# Substitutions in a minibinder against a Mesorhizobium methyltransferase

The binder covers a broad surface of helices and loops on an S-adenosyl-L-methionine-dependent methyltransferase from Mesorhizobium. Arginines are plentiful there, interspersed with aliphatic and aromatic side chains. The starting design is an acidic, 66-residue minibinder with four helices.

Target sequence: MEDAKPSRTALGVARMRALHQFSQQAALFRDPYASAILGDAAPTVQELEQEDERSRRMRLFVAARARLAEDWLAAAVHRGVQQVVVLGAGLDTFSLRNPYPDVAVFEVDHPATQAWKRKCIADAGLAEPRATMFVPVNFERQRPADELASAGLRQTEPSFFIWLGVVPYLSQDAIFSTLSWIAGMPGSEVVFDYSEPAENRDAAGQAALSFHAARVAAAGEPWISFFVPAALAQSLRELGFDEIEDLESSDIAGRFSRTPPKAETRNSGGHILRARRST

Starting binder sequence: DDELEDDAKEMDELLEKLENGDEDAKDDIRMFIFYLLFGNFDDDFFKDLEEDILDEDDLEFLFDFF

Co-folded model of the target and the binder:
């Protein structure tokens, strides 16, 4: 029996979305369910006042990537896409606030995390989300494709895949297996975030990231994946994705701020990428 | 600097918890890595989002184009 178990990663990201709603930048990504789904775990405005610079930048990144994913989803719905798949949904609230009456949502997550989310929704007194299928997948034992098909995903029709906060923690094989499957469905599209390798950082930053990644791998967590942008784009094209939009930090800032990024400003190495197979 | 030393100490503590069978340690390590990958920025890009973000009308205009 799968008992509900909080995901601390999902909790941390969800708290950032809730904290963002108190900020001066809330209009970047408004989420009226962000605090409610958290119940007693919801942050307070005092936590925003005590936030350090690293946490503030992370919170803004989380808001910006959610905004981008849902903006790109809106464009996909305008093209006629009627199926949204949230891979590693955590406490994502799109299903609760889905404004598209003809769009079905498939939330994929580990059974324990998904049971926990459903308890959070119930404890908050929120209605079950409309047109939403909760698809529990134990990634060690099951393939998402098979479970999504069993839940009613129509693989002959295009889907929009939201895959945020997951890719860096997967092996290369797992990532490309999923991307290859998505590419097999004409008209389908995926949004994910990823990080460049450490070589784009200064020498201290390269050593620090390599040091921590090696220690984590030695402890049995070898799945910290990085991509070189040009090589990733080539691999995506080889899989059949013919529309690729890869946004680094400067592109994100330029999209949502009045001040254009300086040409010589060093990239942080974080990316949000959209890939679509148009035909 | 002091942040690098603090990060190393935090990772030491997380790895010790993982070795001792703490059921939350894996997720905590993943959050720590998330901060290393995406939150340790020393650039002005997210200062622009903080200080000079488009107003609500302009943000709604961008949404309509997607």

All structures and effects described here come from computational prediction, not from measurement. Each variant is built on and compared with the reference, the best design up to that point. Substitutions always refer to binder residues.

## 1. F63R and F66Q

Binder F63, in helix 4, only grazes target R67, D71 and Y100. The terminal F66 packs against target D71 and shares a backbone hydrogen bond with target A75. The variant comes out ahead in the prediction and becomes the reference.

The new R63 forms a salt bridge with target D71 and packs against target R67 despite their like charges, while Q66 has no steady contact. Pairing an aspartate with arginine instead of aromatic rings plausibly helps, but neither substitution is tested alone.

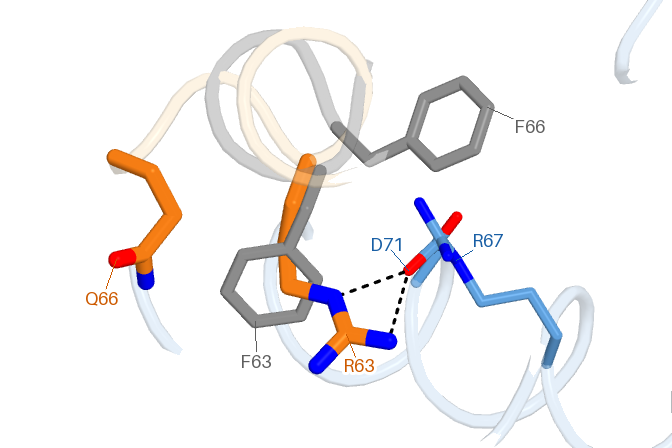
F63R and F66Q near target R67 and D71, with the old binder overlaid on the new pose; old side chains are gray, new ones orange and target residues blue. In every panel, a dashed line is a polar contact in that particular model; the text follows the consensus of the predictions, so the two can differ.

## 2. E3Q and L59A

Binder E3, in helix 1, forms a salt bridge with target R54. L59, in helix 4, rests against target A27, L28, R67 and F256 and makes a backbone hydrogen bond to R67. Together the substitutions are predicted to impair binding, and they are discarded.

Q3 still touches target R54 but lacks the salt bridge, and A59 makes no lasting contact. Losing the charge pair, the hydrophobic packing or both could account for the result.

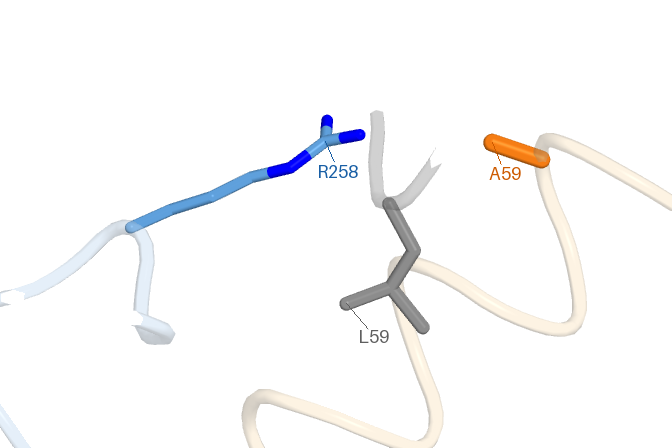
L59A with target R258, the old binder overlaid on the new pose.

## 3. F32L and L54P

Binder F32, in helix 2, packs against target H212. L54, in the loop before helix 4, lies along target F256, S257 and R258, sharing a backbone hydrogen bond with F256. The pair is predicted to be neutral, so the reference stands.

L32 loses steady contact, and P54, which has no amide hydrogen to donate, merely brushes target A27. Elsewhere, binder F41 gains packing against target L60 and I252. This may compensate, though the contacts do not clearly explain the tolerance.

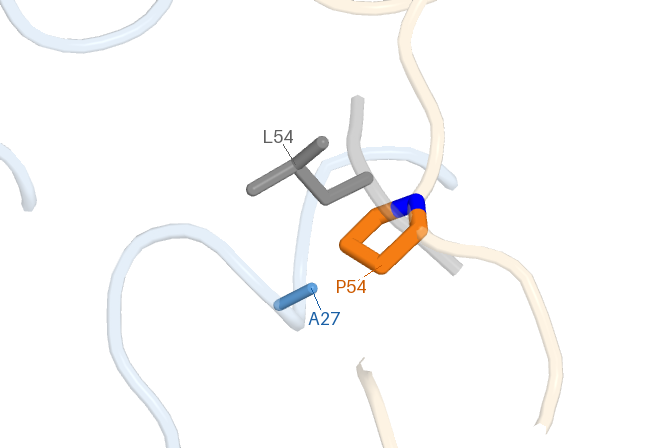
L54P with target A27, the old binder overlaid on the new pose.

## 4. E23Y and D28E

In helix 2, binder E23 lightly touches target K5, and D28 forms a salt bridge with target R8. The predicted effect is negative, and neither substitution is kept.

Y23 packs against target K5, but E28 scarcely reaches R8 and the salt bridge disappears. Glutamate preserves the charge, yet its extra methylene may misplace the carboxylate. A contribution from the tyrosine cannot be excluded.

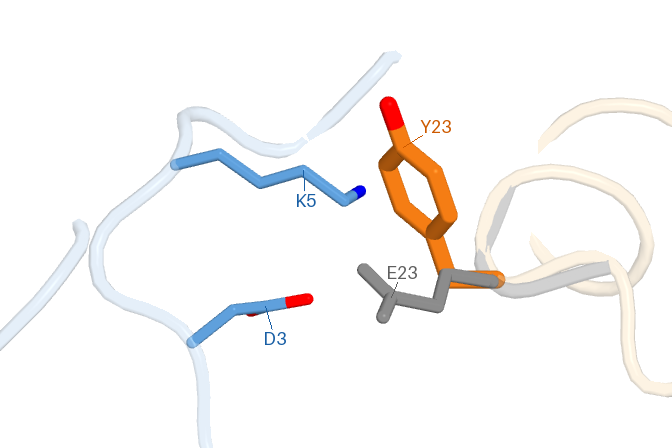
E23Y with target D3 and K5.

## 5. F38Q and D48L

Binder F38, at the end of helix 2, packs against target M58, F61, P168, D193, Y194 and G270. D48, in helix 3, has only marginal contact with target S257 and P260. This combination is predicted to boost binding and is adopted as the reference.

Q38 retains only target M58, whereas L48 packs against target A253 and P261. Binder N40 also gains a hydrogen bond to target S195. Leucine may suit its nonpolar neighbors, and glutamine may let the adjoining loop settle differently, but their contributions cannot be separated.

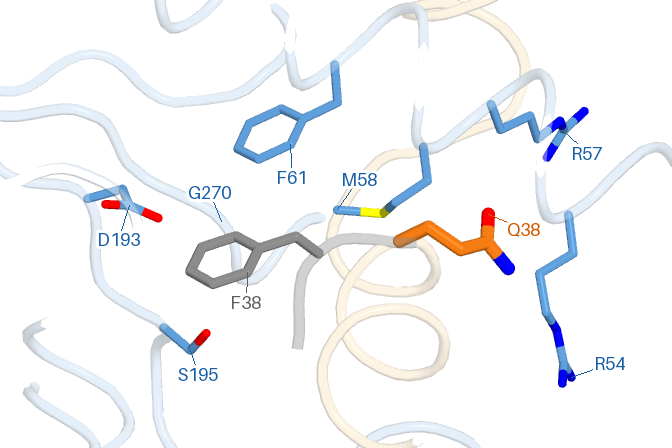
F38Q with target R54, R57, M58, F61, D193, S195 and G270.

## 6. R30K

Binder R30, in helix 2, packs against target Y169 and makes a backbone hydrogen bond to it. Lysine here is predicted to diminish binding and is not retained.

K30 keeps the packing but loses the hydrogen bond in this model. Since the charge is unchanged, arginine's longer reach and flat guanidinium group may be what suits this site.

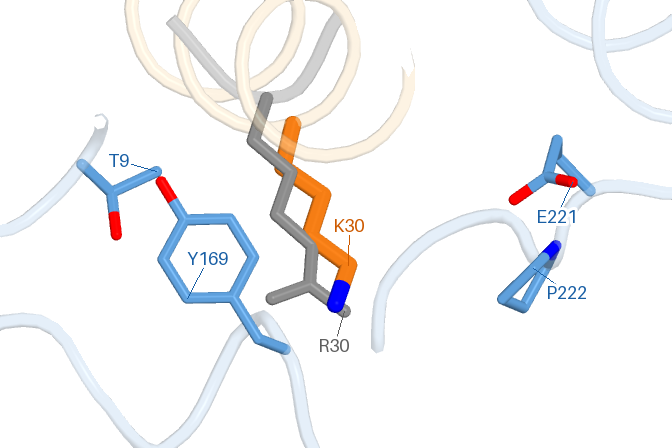
R30K with target T9, Y169, E221 and P222.

## 7. L37F and D52H

Binder L37, in helix 2, packs against target L209. Binder D52, in the loop after helix 3, forms a salt bridge with target R258 and hydrogen bonds with R258 and T259. The variant falls behind in the prediction, leaving the reference unchanged.

F37 adds contact with target F226. H52 keeps hydrogen bonds to the same target loop but gives up the salt bridge. Either the lost charge or the bulkier ring at position 37 could be responsible.

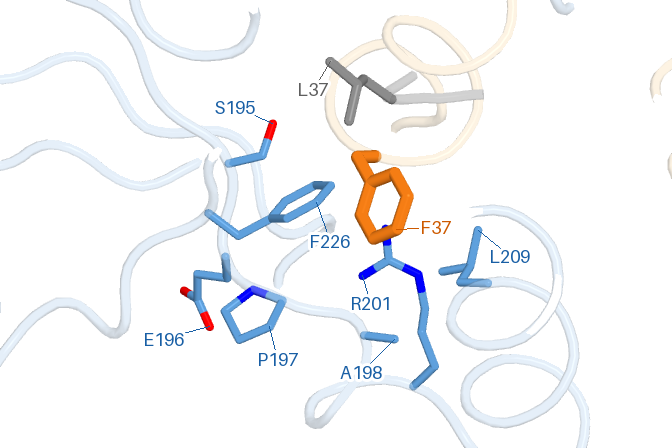
L37F with target S195, R201, L209 and F226 among the surrounding residues.

## 8. L37F

Here the leucine that contacts target L209 is replaced on its own. The substitution is predicted to be deleterious and is dropped.

F37 touches target S195, L209 and F226, so wider contact does not ensure a better prediction. The rigid ring may fit less well than leucine. The setback in variant 7 therefore need not depend on D52H.

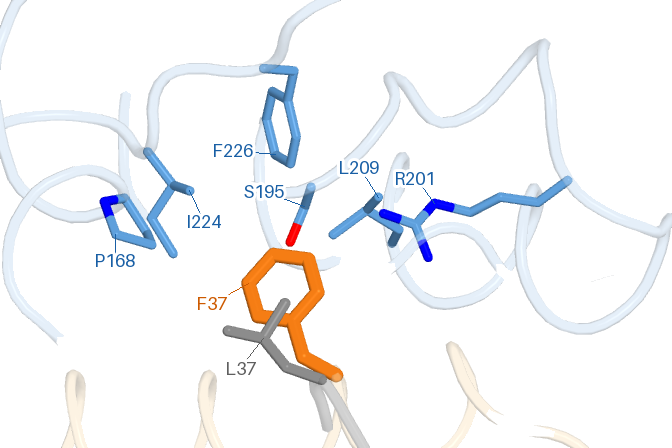
L37F with target P168, S195, R201, L209, I224 and F226.

## 9. D28I

Binder D28 packs against target R8 and pairs with its charge. With isoleucine in its place, the design comes out far behind in the prediction and is set aside.

I28 still packs against target R8 but cannot form a salt bridge. Together with variant 4, this suggests that the arginine needs a well-placed carboxylate, for which nonpolar contact is a poor substitute.

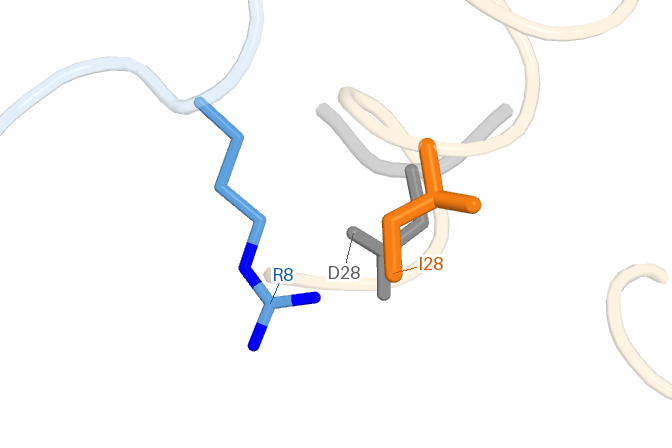
D28I with target R8.

## 10. R30K and D42M

Binder R30 contacts target Y169, while D42, in the loop between helices 2 and 3, only skims target S249. The predicted effect of changing both is negative, and the reference is kept.

M42 makes just a glancing contact with target N267. This time K30 preserves both the packing and the backbone hydrogen bond to target Y169. Loss of that bond thus cannot explain both lysine variants, and a preference for arginine's shape remains the simpler inference.

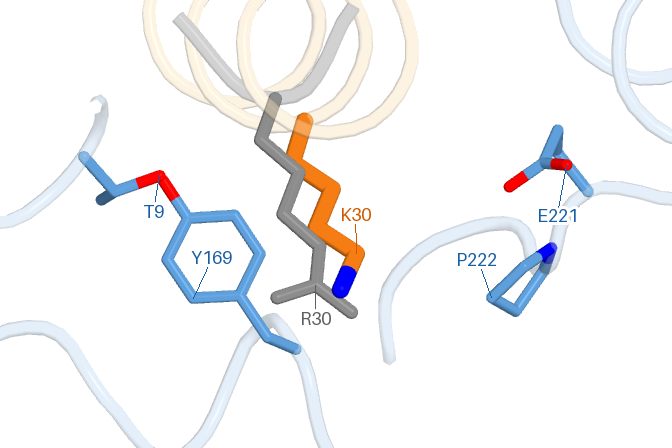
R30K with target T9, Y169, E221 and P222.

## 11. F46V

Binder F46, in helix 3, lies against target R57 and L60. Valine is predicted to improve binding, and this variant becomes the reference.

V46 keeps those neighbors and adds target R56. Elsewhere, binder I33 gains packing against target W223, binder F34 meets target F61, and binder Y35 forms a hydrogen bond to target D52. A compact side chain may let helix 3 and the neighboring helix 2 seat more comfortably.

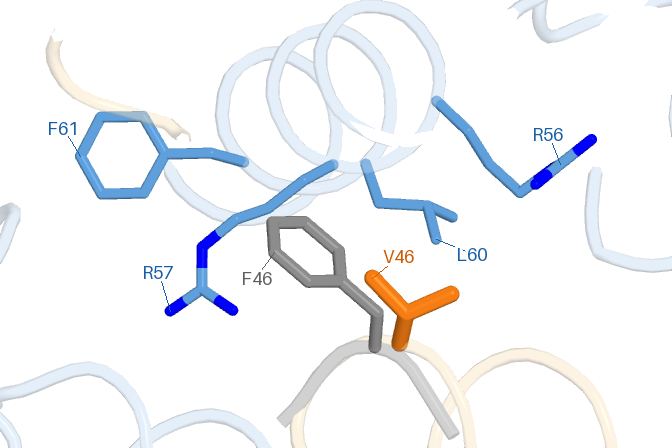
F46V with target R56, R57, L60 and F61.

## 12. D42M and D44E

Binder D42 and D44, in the loop before helix 3, make only faint contact with target T265 and K262, respectively. The substitutions are predicted to impair binding severely and are not carried forward.

M42 packs against target R57, F61 and S249, while E44 remains peripheral. Farther away, binder D24 loses its salt bridge with target R8. The methionine may gain its packing by shifting the binder, although the two substitutions are not separated.

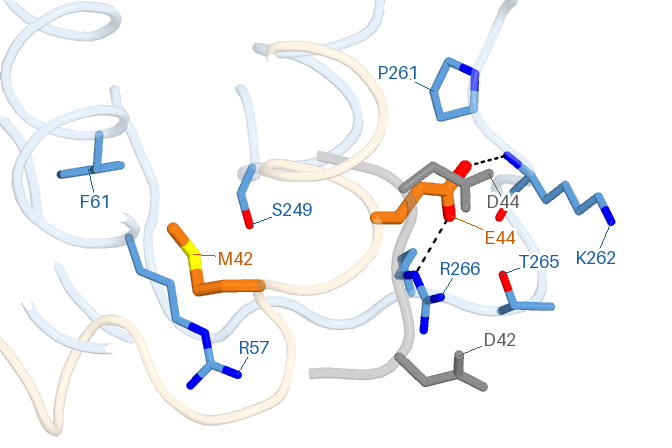
D42M and D44E with target R57, F61, S249, P261, K262, T265 and R266, the old binder overlaid on the new pose.

## 13. D42N and D44P

The same loop aspartates, which hardly touch the target, become asparagine and proline. The predicted effect is strongly negative, so the aspartates stay.

Neither new residue has a steady target contact, and local contacts do not explain so large a loss. Both this variant and variant 12 remove the charge at position 42 and alter position 44. The aspartates may shape the loop or help start helix 3.

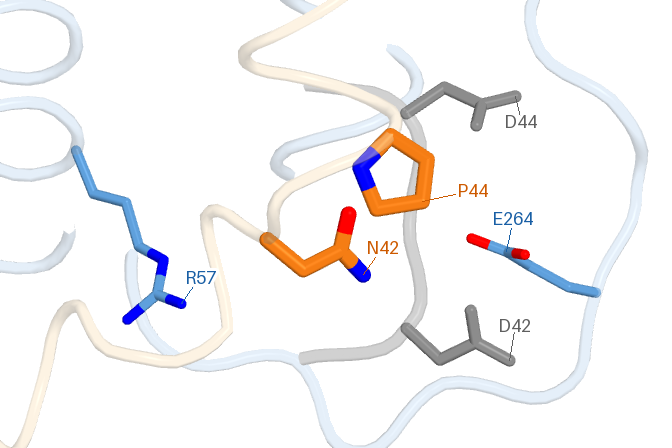
D42N and D44P with target R57 and E264, the old binder overlaid on the new pose.

## 14. M31E and R63Y

Binder M31, in helix 2, sits against target T9 and G12. R63 packs against target R67 and forms a salt bridge with target D71. This pair is predicted to be highly deleterious and is rejected.

E31 leaves methionine's site for a salt bridge with target R8, while binder D24 loses its own bridge to that arginine. Y63 touches target R67 but no longer pairs with D71. Either change could be costly, and the new salt bridge apparently does not compensate.

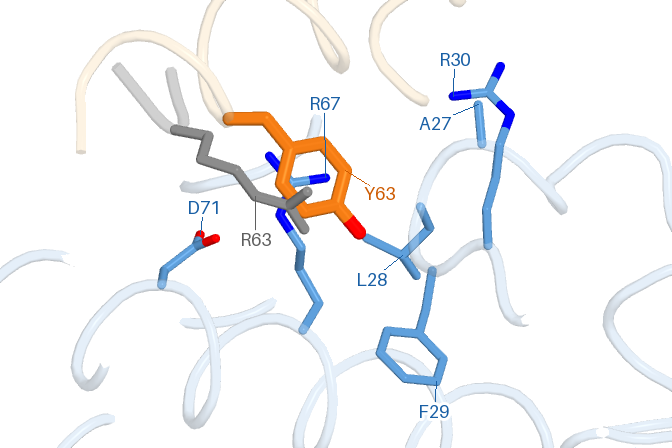
R63Y with target A27, L28, F29, R30, R67 and D71.

## 15. G39V

Binder G39, just after helix 2, has slight contact with target R54 and R201. Valine is predicted to diminish binding sharply, and glycine is retained.

V39 only grazes target R201 and S268, and the hydrogen bond between binder Y35 and target D52 disappears. Glycine often ends helices with backbone angles that a branched residue adopts poorly, so a distorted turn is a plausible cause.

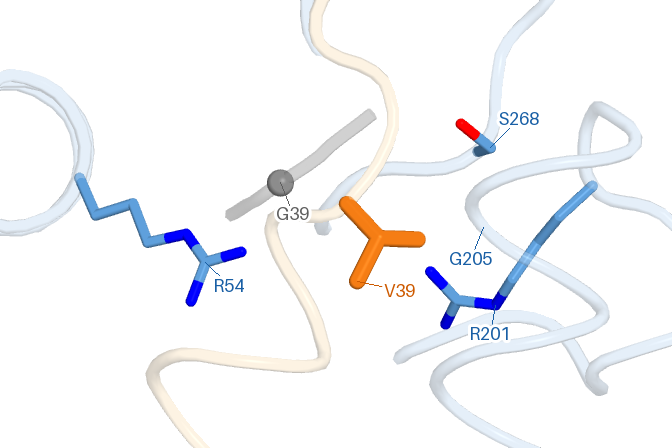
G39V with target R54, R201, G205 and S268.

## 16. L37F

In the reference carrying V46, binder L37 packs against target L209 and F226 and makes a backbone hydrogen bond to target R201. Phenylalanine puts the design well behind in the prediction and is not adopted.

F37 keeps these contacts and adds a backbone hydrogen bond to target S195, but the distant salt bridge between binder E3 and target R54 is lost. As in variants 7 and 8, excess bulk may disturb the wider fit.

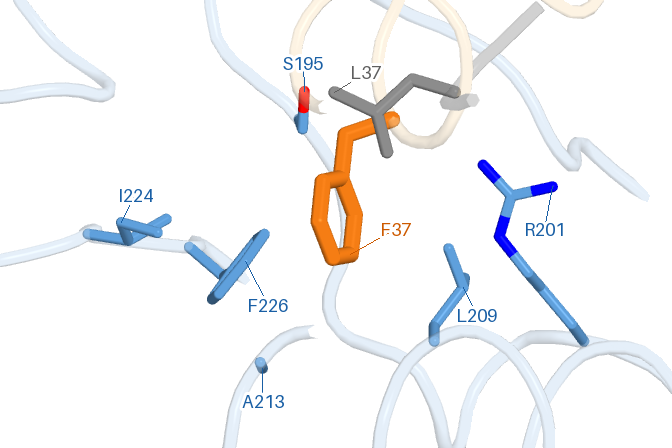
L37F with target S195, R201, L209, A213, I224 and F226.

## The final design and the target's preferences

The best design is variant 11, which carries F38Q, F46V, D48L, F63R and F66Q. It comes out far ahead of the starting design in the prediction, and its interface is modelled with confidence.

Final binder sequence: DDELEDDAKEMDELLEKLENGDEDAKDDIRMFIFYLLQGNFDDDFVKLLEEDILDEDDLEFLRDFQ

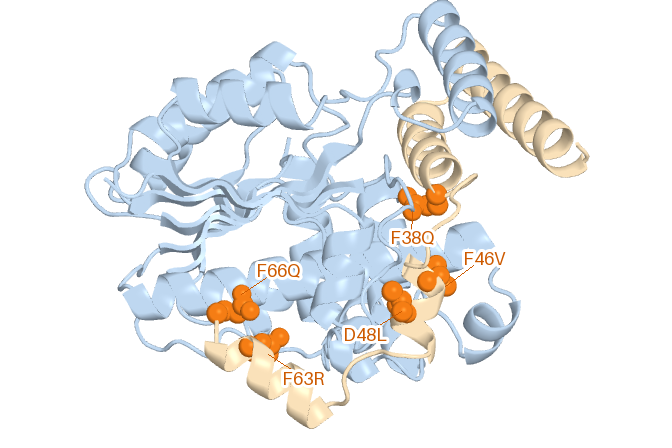
The whole final complex, with the target pale blue, the binder pale orange and side chains that differ from the start shown as orange spheres.

The predictions favor a hydrophobic face on helix 2, flanked by acidic residues that meet the target's arginines. In the model, binder M31, I33, F34 and L37 carry much of that face. Single substitutions support aspartate at binder position 28 for target R8, arginine at 30 beside target Y169, leucine at 37 against target L209 and F226, glycine at the turn at 39, and valine at 46 against target R56, R57 and L60.

Paired substitutions give weaker support for glutamine at binder positions 38 and 66, leucine at 48, and arginine at 63 opposite target D71. They also favor leaving binder E3, M31, D42, D44 and L59 in place. The predictions argue against removing the carboxylate at 28, using lysine at 30, or adding bulk at 37 or 39, even where the replacement touches more of the target.